The target is a helix-turn-helix domain of the AraC/XylS type from a Solirubrobacterales protein. Its binding site is mostly helical and takes in a stretch from Gln6 to Ala24, the segment from Glu53 to Asn56, and a stretch from Gln62 to Arg70. The binder is a 68-residue minibinder that meets this surface with its second and third helices. All structures and effects described here are computed, and none has been measured.

Target sequence: MPAVRQATISQRTALYEDATEVVAREYASDLSLDEVARKIATSRRQLQRIYAEIGNTTFRDQLTQVRMERAAELLNQNGVTVREVANRVGYRQAAQFAKAFRVHHGMSPSEFRRR

Starting binder, the first baseline: SEEDAGVSPEARRTYRELLRIVDEALARGDASEEEKLRITNEIFKNIFRFSPRMARELKRKLRELLSQ

This is the structural model for those sequences.
């Protein structure tokens, strides 16, 4: 393979890592693709390509995944309501959180906690 | 370790599988660009399920693989 293509994969992977670090820190906020692109000094279009090529995903799907994984961790803690968990992972509406959680984990947040 | 305590049994299995895949590719030293991209895709598909320690280890090995 041409050296240029190999260097491009490595360079895009590094930029993707930078993007994932922003998402890992800021998933609970109203984070946008444009904001991530600005923070890691790339264009929106280039960031979309990097998500597709390196992550095989979209920014929105990655954000949802991170929120749902963190939600599962929080649901195992005593004294945290489902509504509070939803808020902590960036959902304003508990109903929307529960719907996304069921799609991602195959059961409601309440069912998940009871396991 | 304590950092890994919150990682599900399923995520731990996926982590070990990805480590094995990367280590085998490193040992062969002949991974195609297509195989490198597939491994990259699989690691990042799962990265948020792992502890920070697990994620750092996989990323370190991936960087080594991509530098071949």
């Amino acid at each position: 393979m041409p050296a240029v293509r190999q260097a491009t994969i490595s360079q895009r992977t590094a930029l993707y890592e930078d993007a994932t670090e922003v998402v890992a820190r800021e998933y609970a906020s109203d984070l946008s693709l444009d904001e991530v692109a600005r923070k890691i000094a790339t264009s929106r279009r280039q960031l979309q390509r990097i998500y597709a090529e390196i992550g095989n995903t979209t920014f929105r799907d990655q954000l949802t995944q991170v929120r749902m994984e963190r939600a599962a961790e929080l649901l195992n803690q005593n004294g945290v309501t489902v509504r509070e968990v939803a808020n902590r992972v960036g959902y304003r509406q508990a109903a929307q959180f529960a719907k996304a959680f069921r799609v991602h984990h195959g059961m409601s947040p309440s069912e998940f906690r009871r396991r | 370790s304590e950092e890994d305590a919150g990682v599900s049994p399923e995520a731990r299995r996926t982590y070990r599988e990805l480590l094995r895949i990367v280590d085998e590719a490193l040992a062969r030293g002949d991974a195609s660009e297509e195989e490198k991209l597939r491994i990259t895709n699989e690691i990042f598909k799962n990265i948020f399920r792992f502890s920070p320690r697990m994620a750092r280890e996989l990323k370190r090995k991936l960087r080594e693989l991509l530098s071949q």

Where the binder's arginine 49 is changed to alanine, predicted affinity is preserved. Arg49, on the second helix, rests against target Glu69, whereas alanine makes no lasting contact. The pairing appears dispensable despite its complementary charges. The baseline stands, as it does unless a variant improves on it.

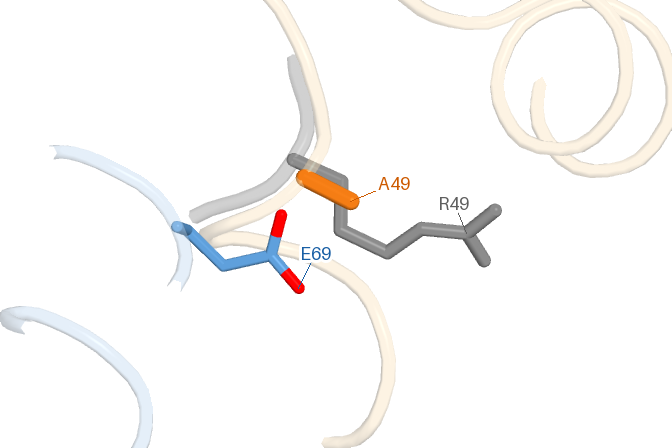
Arginine 49 to alanine beside target Glu69, with the old side chain gray, the new one orange and target residues blue. Each close-up shows one of several predicted models, with close polar atoms joined by dashes; the description keeps to bonds found in a majority of the models.

What lysine 59 to arginine does, in the model, is leave binding as it was. This third-helix residue lies against target Glu17 in both forms, while its salt bridge moves from Glu21 to Glu17. One charge pair seems to stand in for the other.

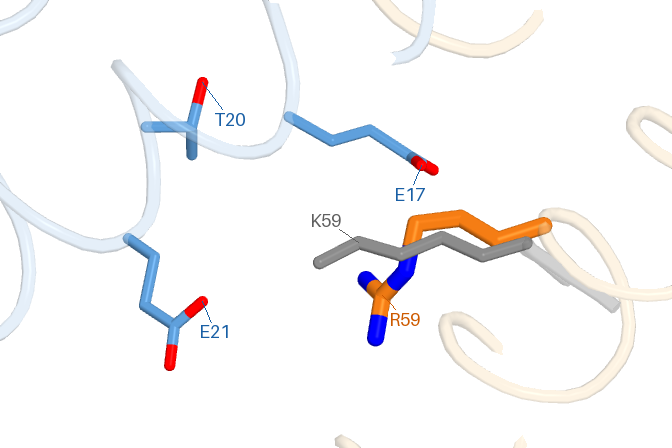
Lysine 59 to arginine, with target Glu17, Thr20 and Glu21.

It would seem that leucine 62 to valine, with leucine 66 to alanine, leaves predicted affinity lower. Both lie on the third helix. Position 62 only grazes target Thr13 either way, but Leu66 sits against Ser10 and Thr13, and alanine merely brushes Gln6, Ile9 and Ser10. That lost packing is the likelier cause, though the replacements are not separated.

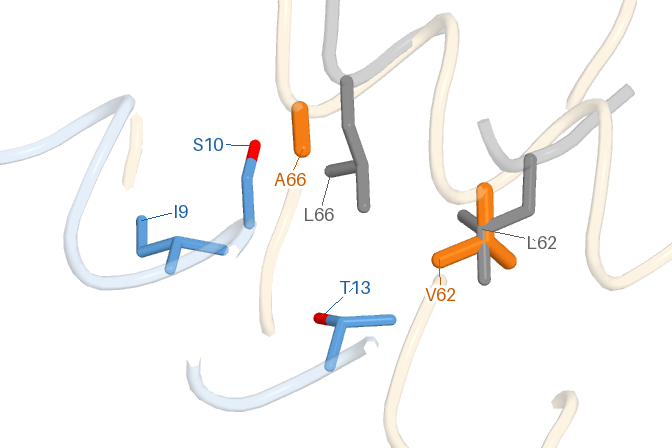
Leucine 62 to valine and leucine 66 to alanine, with target Ile9, Ser10 and Thr13.

With glutamine 68 changed to histidine, computed affinity holds steady. Neither side chain at the binder's C-terminus keeps a contact with the target.

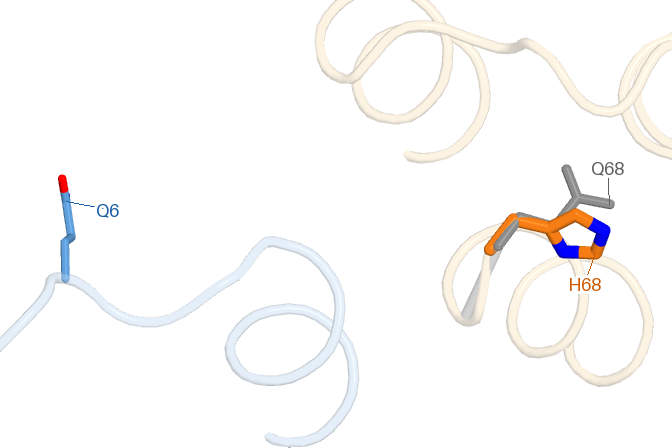
Glutamine 68 to histidine, near target Gln6.

Glutamate 33 to aspartate, with glutamine 68 to alanine, leaves modelled binding much as it was. The shorter acid on the second helix trades target Gln6 for Pro2, and Ala68 lightly touches Gln6. This edge of the interface appears accommodating.

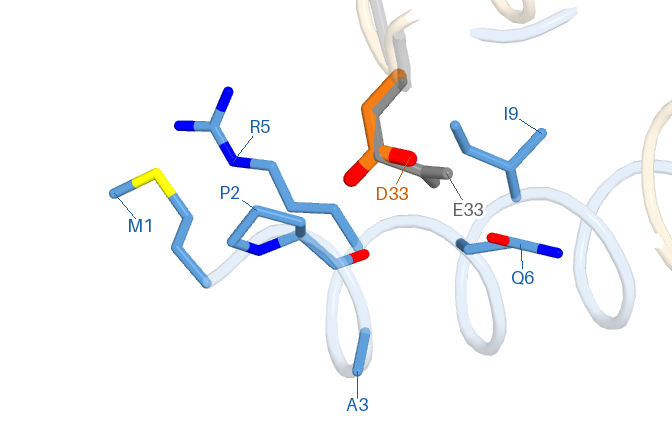
Glutamate 33 to aspartate, with target residues including Pro2, Gln6 and Ile9.

Phenylalanine 44 to arginine leaves predicted affinity far lower. From the second helix, Phe44 packs against target Thr13, Tyr16, Glu17 and Ile54; with arginine, the binder has no reliable placement. The patch probably needs a nonpolar partner, and the nearby acid does not make up for burying a charge.

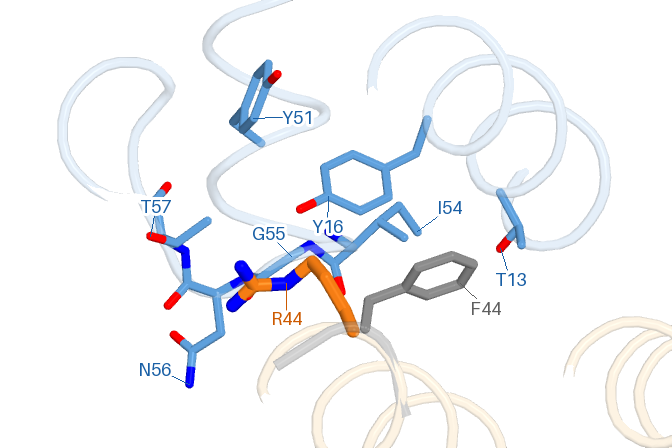
Phenylalanine 44 to arginine, overlaid on the baseline pose, with target residues including Thr13, Tyr16 and Ile54.

Where phenylalanine 48 becomes leucine, expected affinity is about the same. The ring, one helical turn beyond Phe44, covers target Thr20, Gln62 and Val66, while leucine leans on Gln65. An aromatic side chain is apparently optional here.

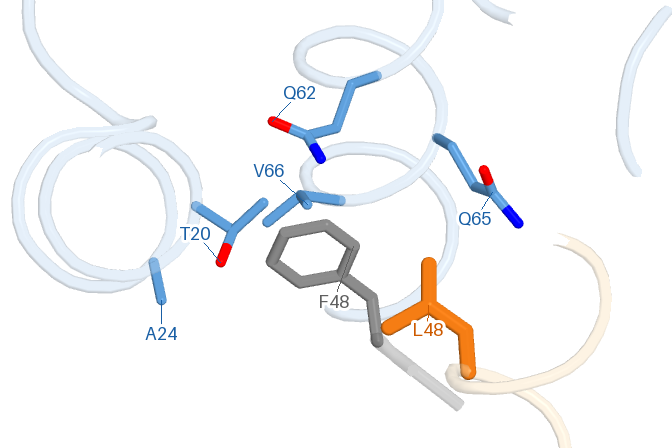
Phenylalanine 48 to leucine, with target Thr20, Ala24, Gln62, Gln65 and Val66.

The predicted effect of leucine 37 to valine, with arginine 49 to glutamine, is to reduce binding. Position 37, on the second helix, shifts its light touch from target Glu53 and Ile54 to Ile9 and Glu53, and Gln49 scarcely reaches Glu69. Since alanine is tolerated at 49, suspicion falls on valine, which is shorter and less suited to a helix than leucine.

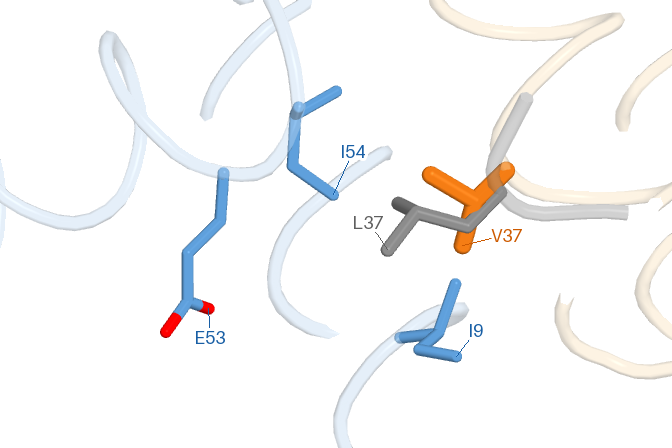
Leucine 37 to valine, with target Ile9, Glu53 and Ile54.

Phenylalanine 44 to isoleucine, with phenylalanine 48 to histidine, leaves computed affinity much lower. Both phenyl rings are gone from a surface running from target Thr13 to Val66, and no dependable pose remains. Reduced nonpolar coverage is a plausible cause, but the blame cannot be divided.

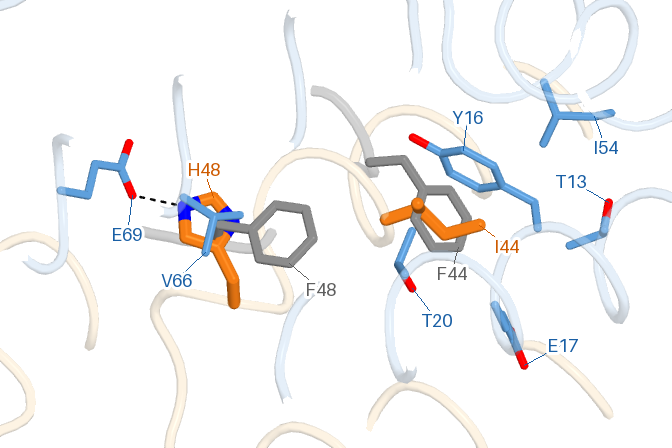
Phenylalanine 44 to isoleucine and phenylalanine 48 to histidine, with target residues including Tyr16, Thr20, Ile54 and Val66.

Where asparagine 41 is changed to arginine, predicted affinity climbs sharply. Asn41, on the second helix, hydrogen-bonds to the backbone of target Glu53 and Ile54 and rests on Asn56. Arginine keeps the Glu53 bond and the Asn56 contact, while binder Phe44 exchanges Ile54 for Thr20. These contacts do not explain so large a gain, although a positive charge may suit the backbone carbonyls and acidic surroundings. This variant becomes the baseline.

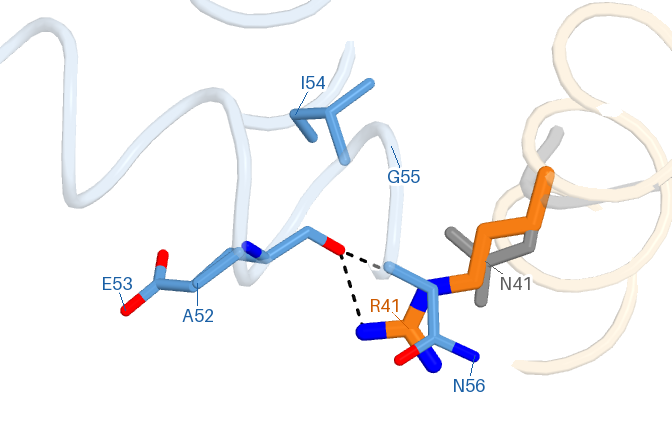
Asparagine 41 to arginine, with target Ala52 through Asn56.

Arginine 16 to glutamate makes no appreciable difference to modelled binding. The position lies on the first helix, clear of the target, so even a charge reversal passes unnoticed.

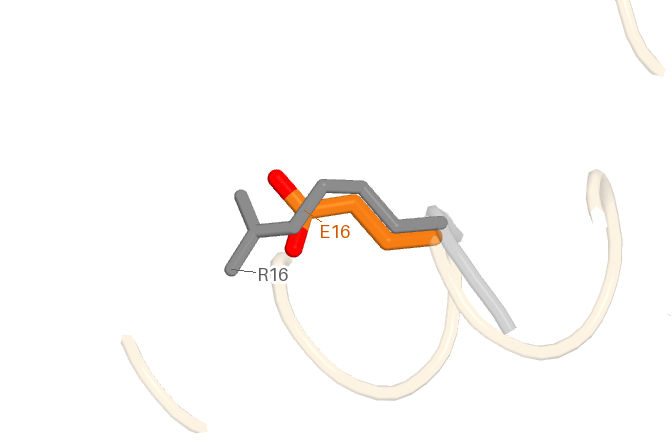
Arginine 16 to glutamate, with no target residue close enough to draw.

It would seem that arginine 41 to tyrosine, with lysine 45 to glutamine, leaves predicted affinity far lower. In the baseline, Arg41 bonds to the backbone of target Glu53, and Lys45 makes a backbone hydrogen bond with Gln65. The variant has no trustworthy pose. Losing two positive charges against an acidic surface may be responsible, as may a poorly fitting ring.

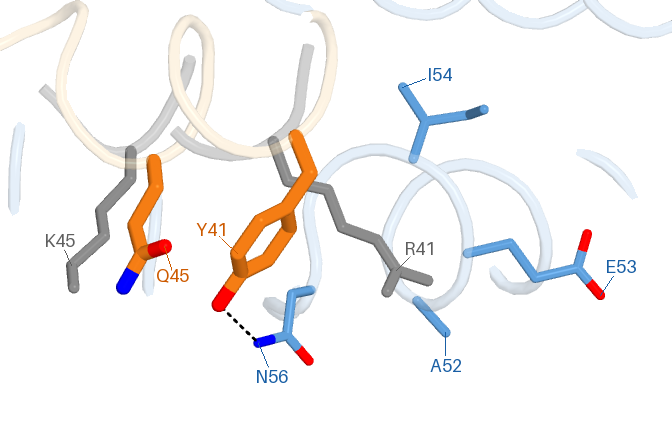
Arginine 41 to tyrosine and lysine 45 to glutamine, with target Ala52, Glu53, Ile54 and Asn56.

With leucine 37 changed to glutamate and leucine 62 to valine, computed affinity falls steeply. Leu37 now packs against target Ile54, Leu62 just brushes Thr13, and the variant cannot be placed with confidence. Val62 accompanied a milder loss earlier, which suggests, without proving, that the main trouble is an acid beside nonpolar Ile54 and acidic Glu53.

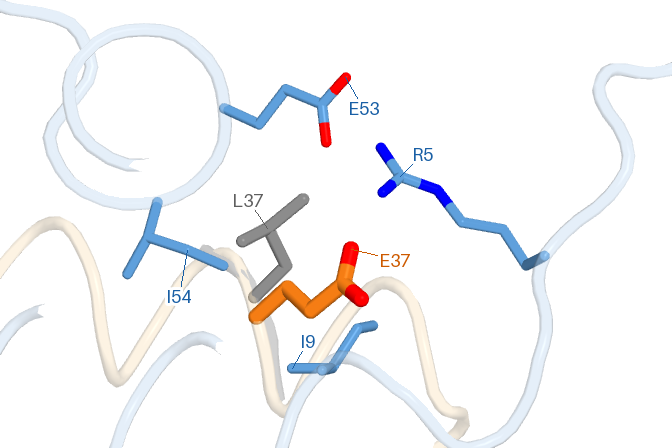
Leucine 37 to glutamate, overlaid on the baseline pose, with target Arg5, Ile9, Glu53 and Ile54.

What phenylalanine 48 to tyrosine does, by prediction, is reduce binding. Tyrosine keeps target Gln62 and Val66 and adds a hydrogen bond to Gln62, but gives up Thr20; binder Leu37 also picks up Ile9. Perhaps accommodating the hydroxyl seats the rigid ring less well, at a cost the new bond does not repay.

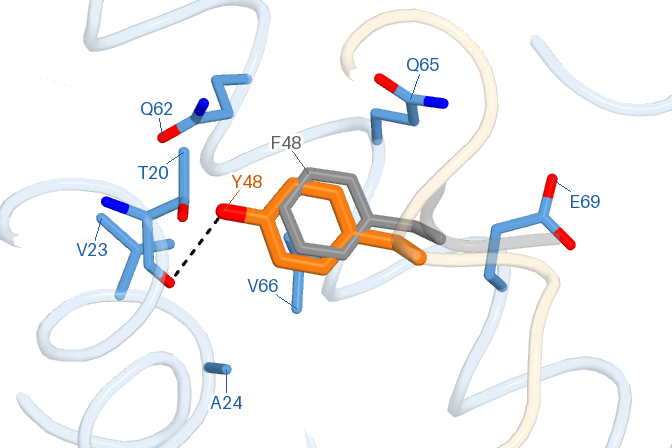
Phenylalanine 48 to tyrosine, with target residues including Thr20, Gln62 and Val66.

Threonine 40 to histidine, with arginine 41 back to asparagine, leaves expected affinity lower. Thr40 only skims target Thr13 and Ile54, whereas histidine packs on Thr13 and hydrogen-bonds to Glu17. Asn41 bonds to the backbone of Ile54 and Gly55. Elsewhere, binder Phe48 gains Ala24, while Lys59 loses its packing on Glu17 and Leu66 leaves Ser10. Giving up Arg41 probably accounts for the decline, so histidine's own effect stays uncertain.

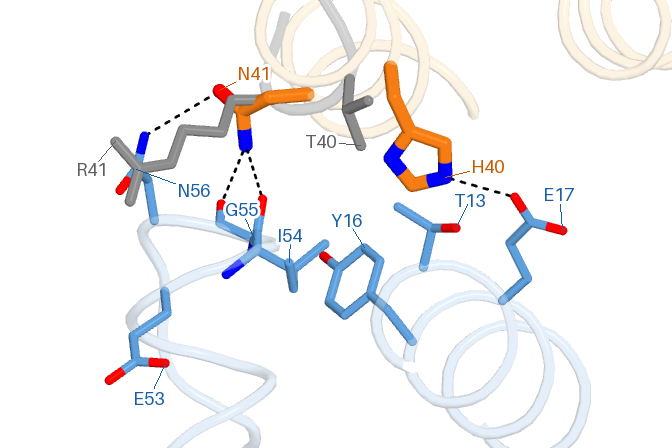
Threonine 40 to histidine and arginine 41 to asparagine, with target residues including Thr13, Glu17, Ile54 and Gly55.

Where glutamate 33 becomes tyrosine and phenylalanine 44 becomes lysine, predicted affinity drops heavily. In the baseline, Glu33 lies on target Ile9 and Phe44 on Thr13, Tyr16, Glu17 and Thr20; the variant finds no convincing pose. The result echoes arginine at 44 and again points to a misplaced charge, though Tyr33 may contribute.

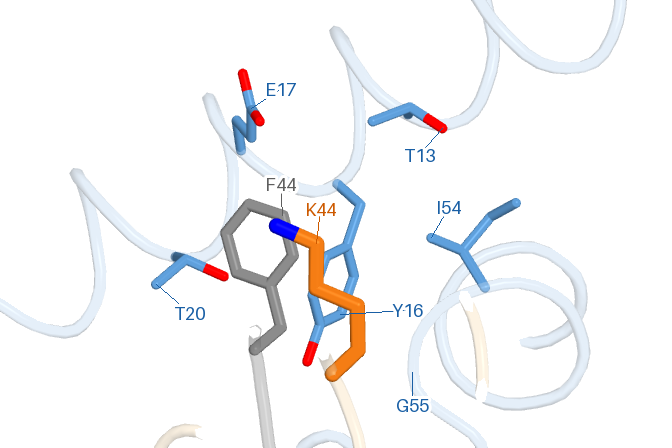
Phenylalanine 44 to lysine, with target residues including Thr13, Tyr16, Glu17 and Thr20.

Phenylalanine 48 to arginine, with arginine 63 to tyrosine, leaves modelled binding about where it was. The pose shifts. Arg48 leaves target Thr20, Gln62 and Val66 to lie on Gln65 and form a salt bridge with Glu69. On the third helix, Tyr63 replaces a salt bridge to Glu17 with packing on Thr13 and Glu17 and hydrogen bonds to Glu17 and the Ala14 backbone. Binder Thr40 and Arg41 gain contacts while Phe44, Lys45 and Lys59 lose some, and the exchanges seem to cancel.

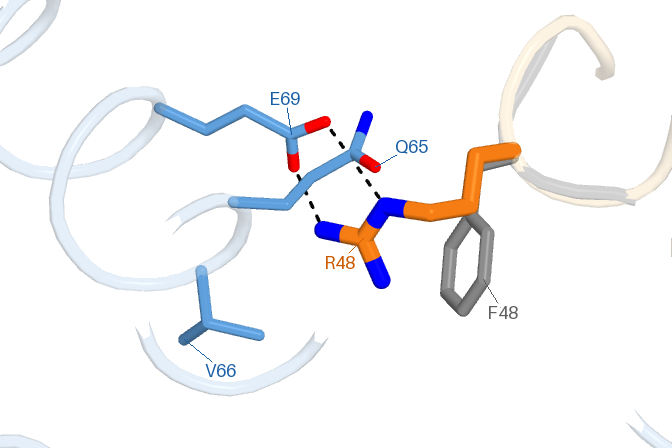
Phenylalanine 48 to arginine, with the old binder laid onto the new pose beside target Gln65, Val66 and Glu69.

It would seem that glycine 6 to asparagine, with threonine 40 to phenylalanine, leaves predicted affinity higher. Position 6, in a loop, has no stable target contact in either form. Phe40 turns threonine's glancing touch into packing against target Thr13, Tyr16 and Ile54. Binder Arg41 adds a bond to the Ile54 backbone and Phe48 reaches Ala24 and Glu69, while Leu66 loses Ser10. Fuller coverage of the nonpolar patch is the probable reason, although Phe40 is not tested alone. Both replacements enter the baseline.

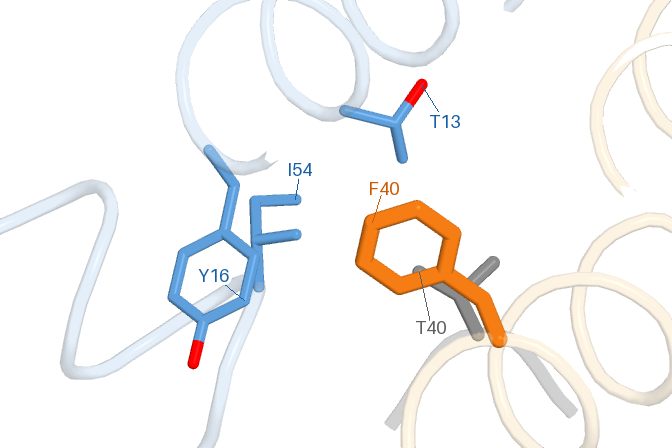
Threonine 40 to phenylalanine, with target Thr13, Tyr16 and Ile54.

This variant is the best overall. It differs from the start by Asn6, Phe40 and Arg41, and is predicted to bind far better, with a confidently modelled interface.

Final binder: SEEDANVSPEARRTYRELLRIVDEALARGDASEEEKLRIFREIFKNIFRFSPRMARELKRKLRELLSQ

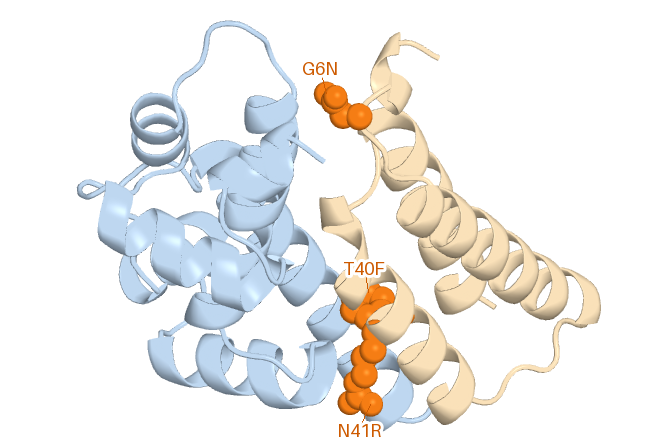
The final complex, with the target pale blue, the binder pale orange and side chains that differ from the start as orange spheres.

The predictions favor a binder whose second helix lays large nonpolar side chains across the target. Phe40 and Phe44 together cover target Thr13, Tyr16, Glu17, Thr20 and Ile54, and Phe48 extends the strip toward Ala24 and Val66, where leucine also serves. Arginine is preferred at binder position 41, bonding to the backbone of target Glu53 and Ile54, and gives the clearest single gain. Leu37, Lys45 and Leu66 seem worth keeping, though the evidence comes from paired replacements.

The predictions argue against a positive charge at 44, tyrosine at 48 and, less directly, an acid or a shorter side chain at 37. Binder positions 16, 49, 59 and 68 tolerate the single replacements tried. On this target, new hydrogen bonds do not by themselves promise tighter predicted binding, and they are best added with the nonpolar strip and Arg41 left in place.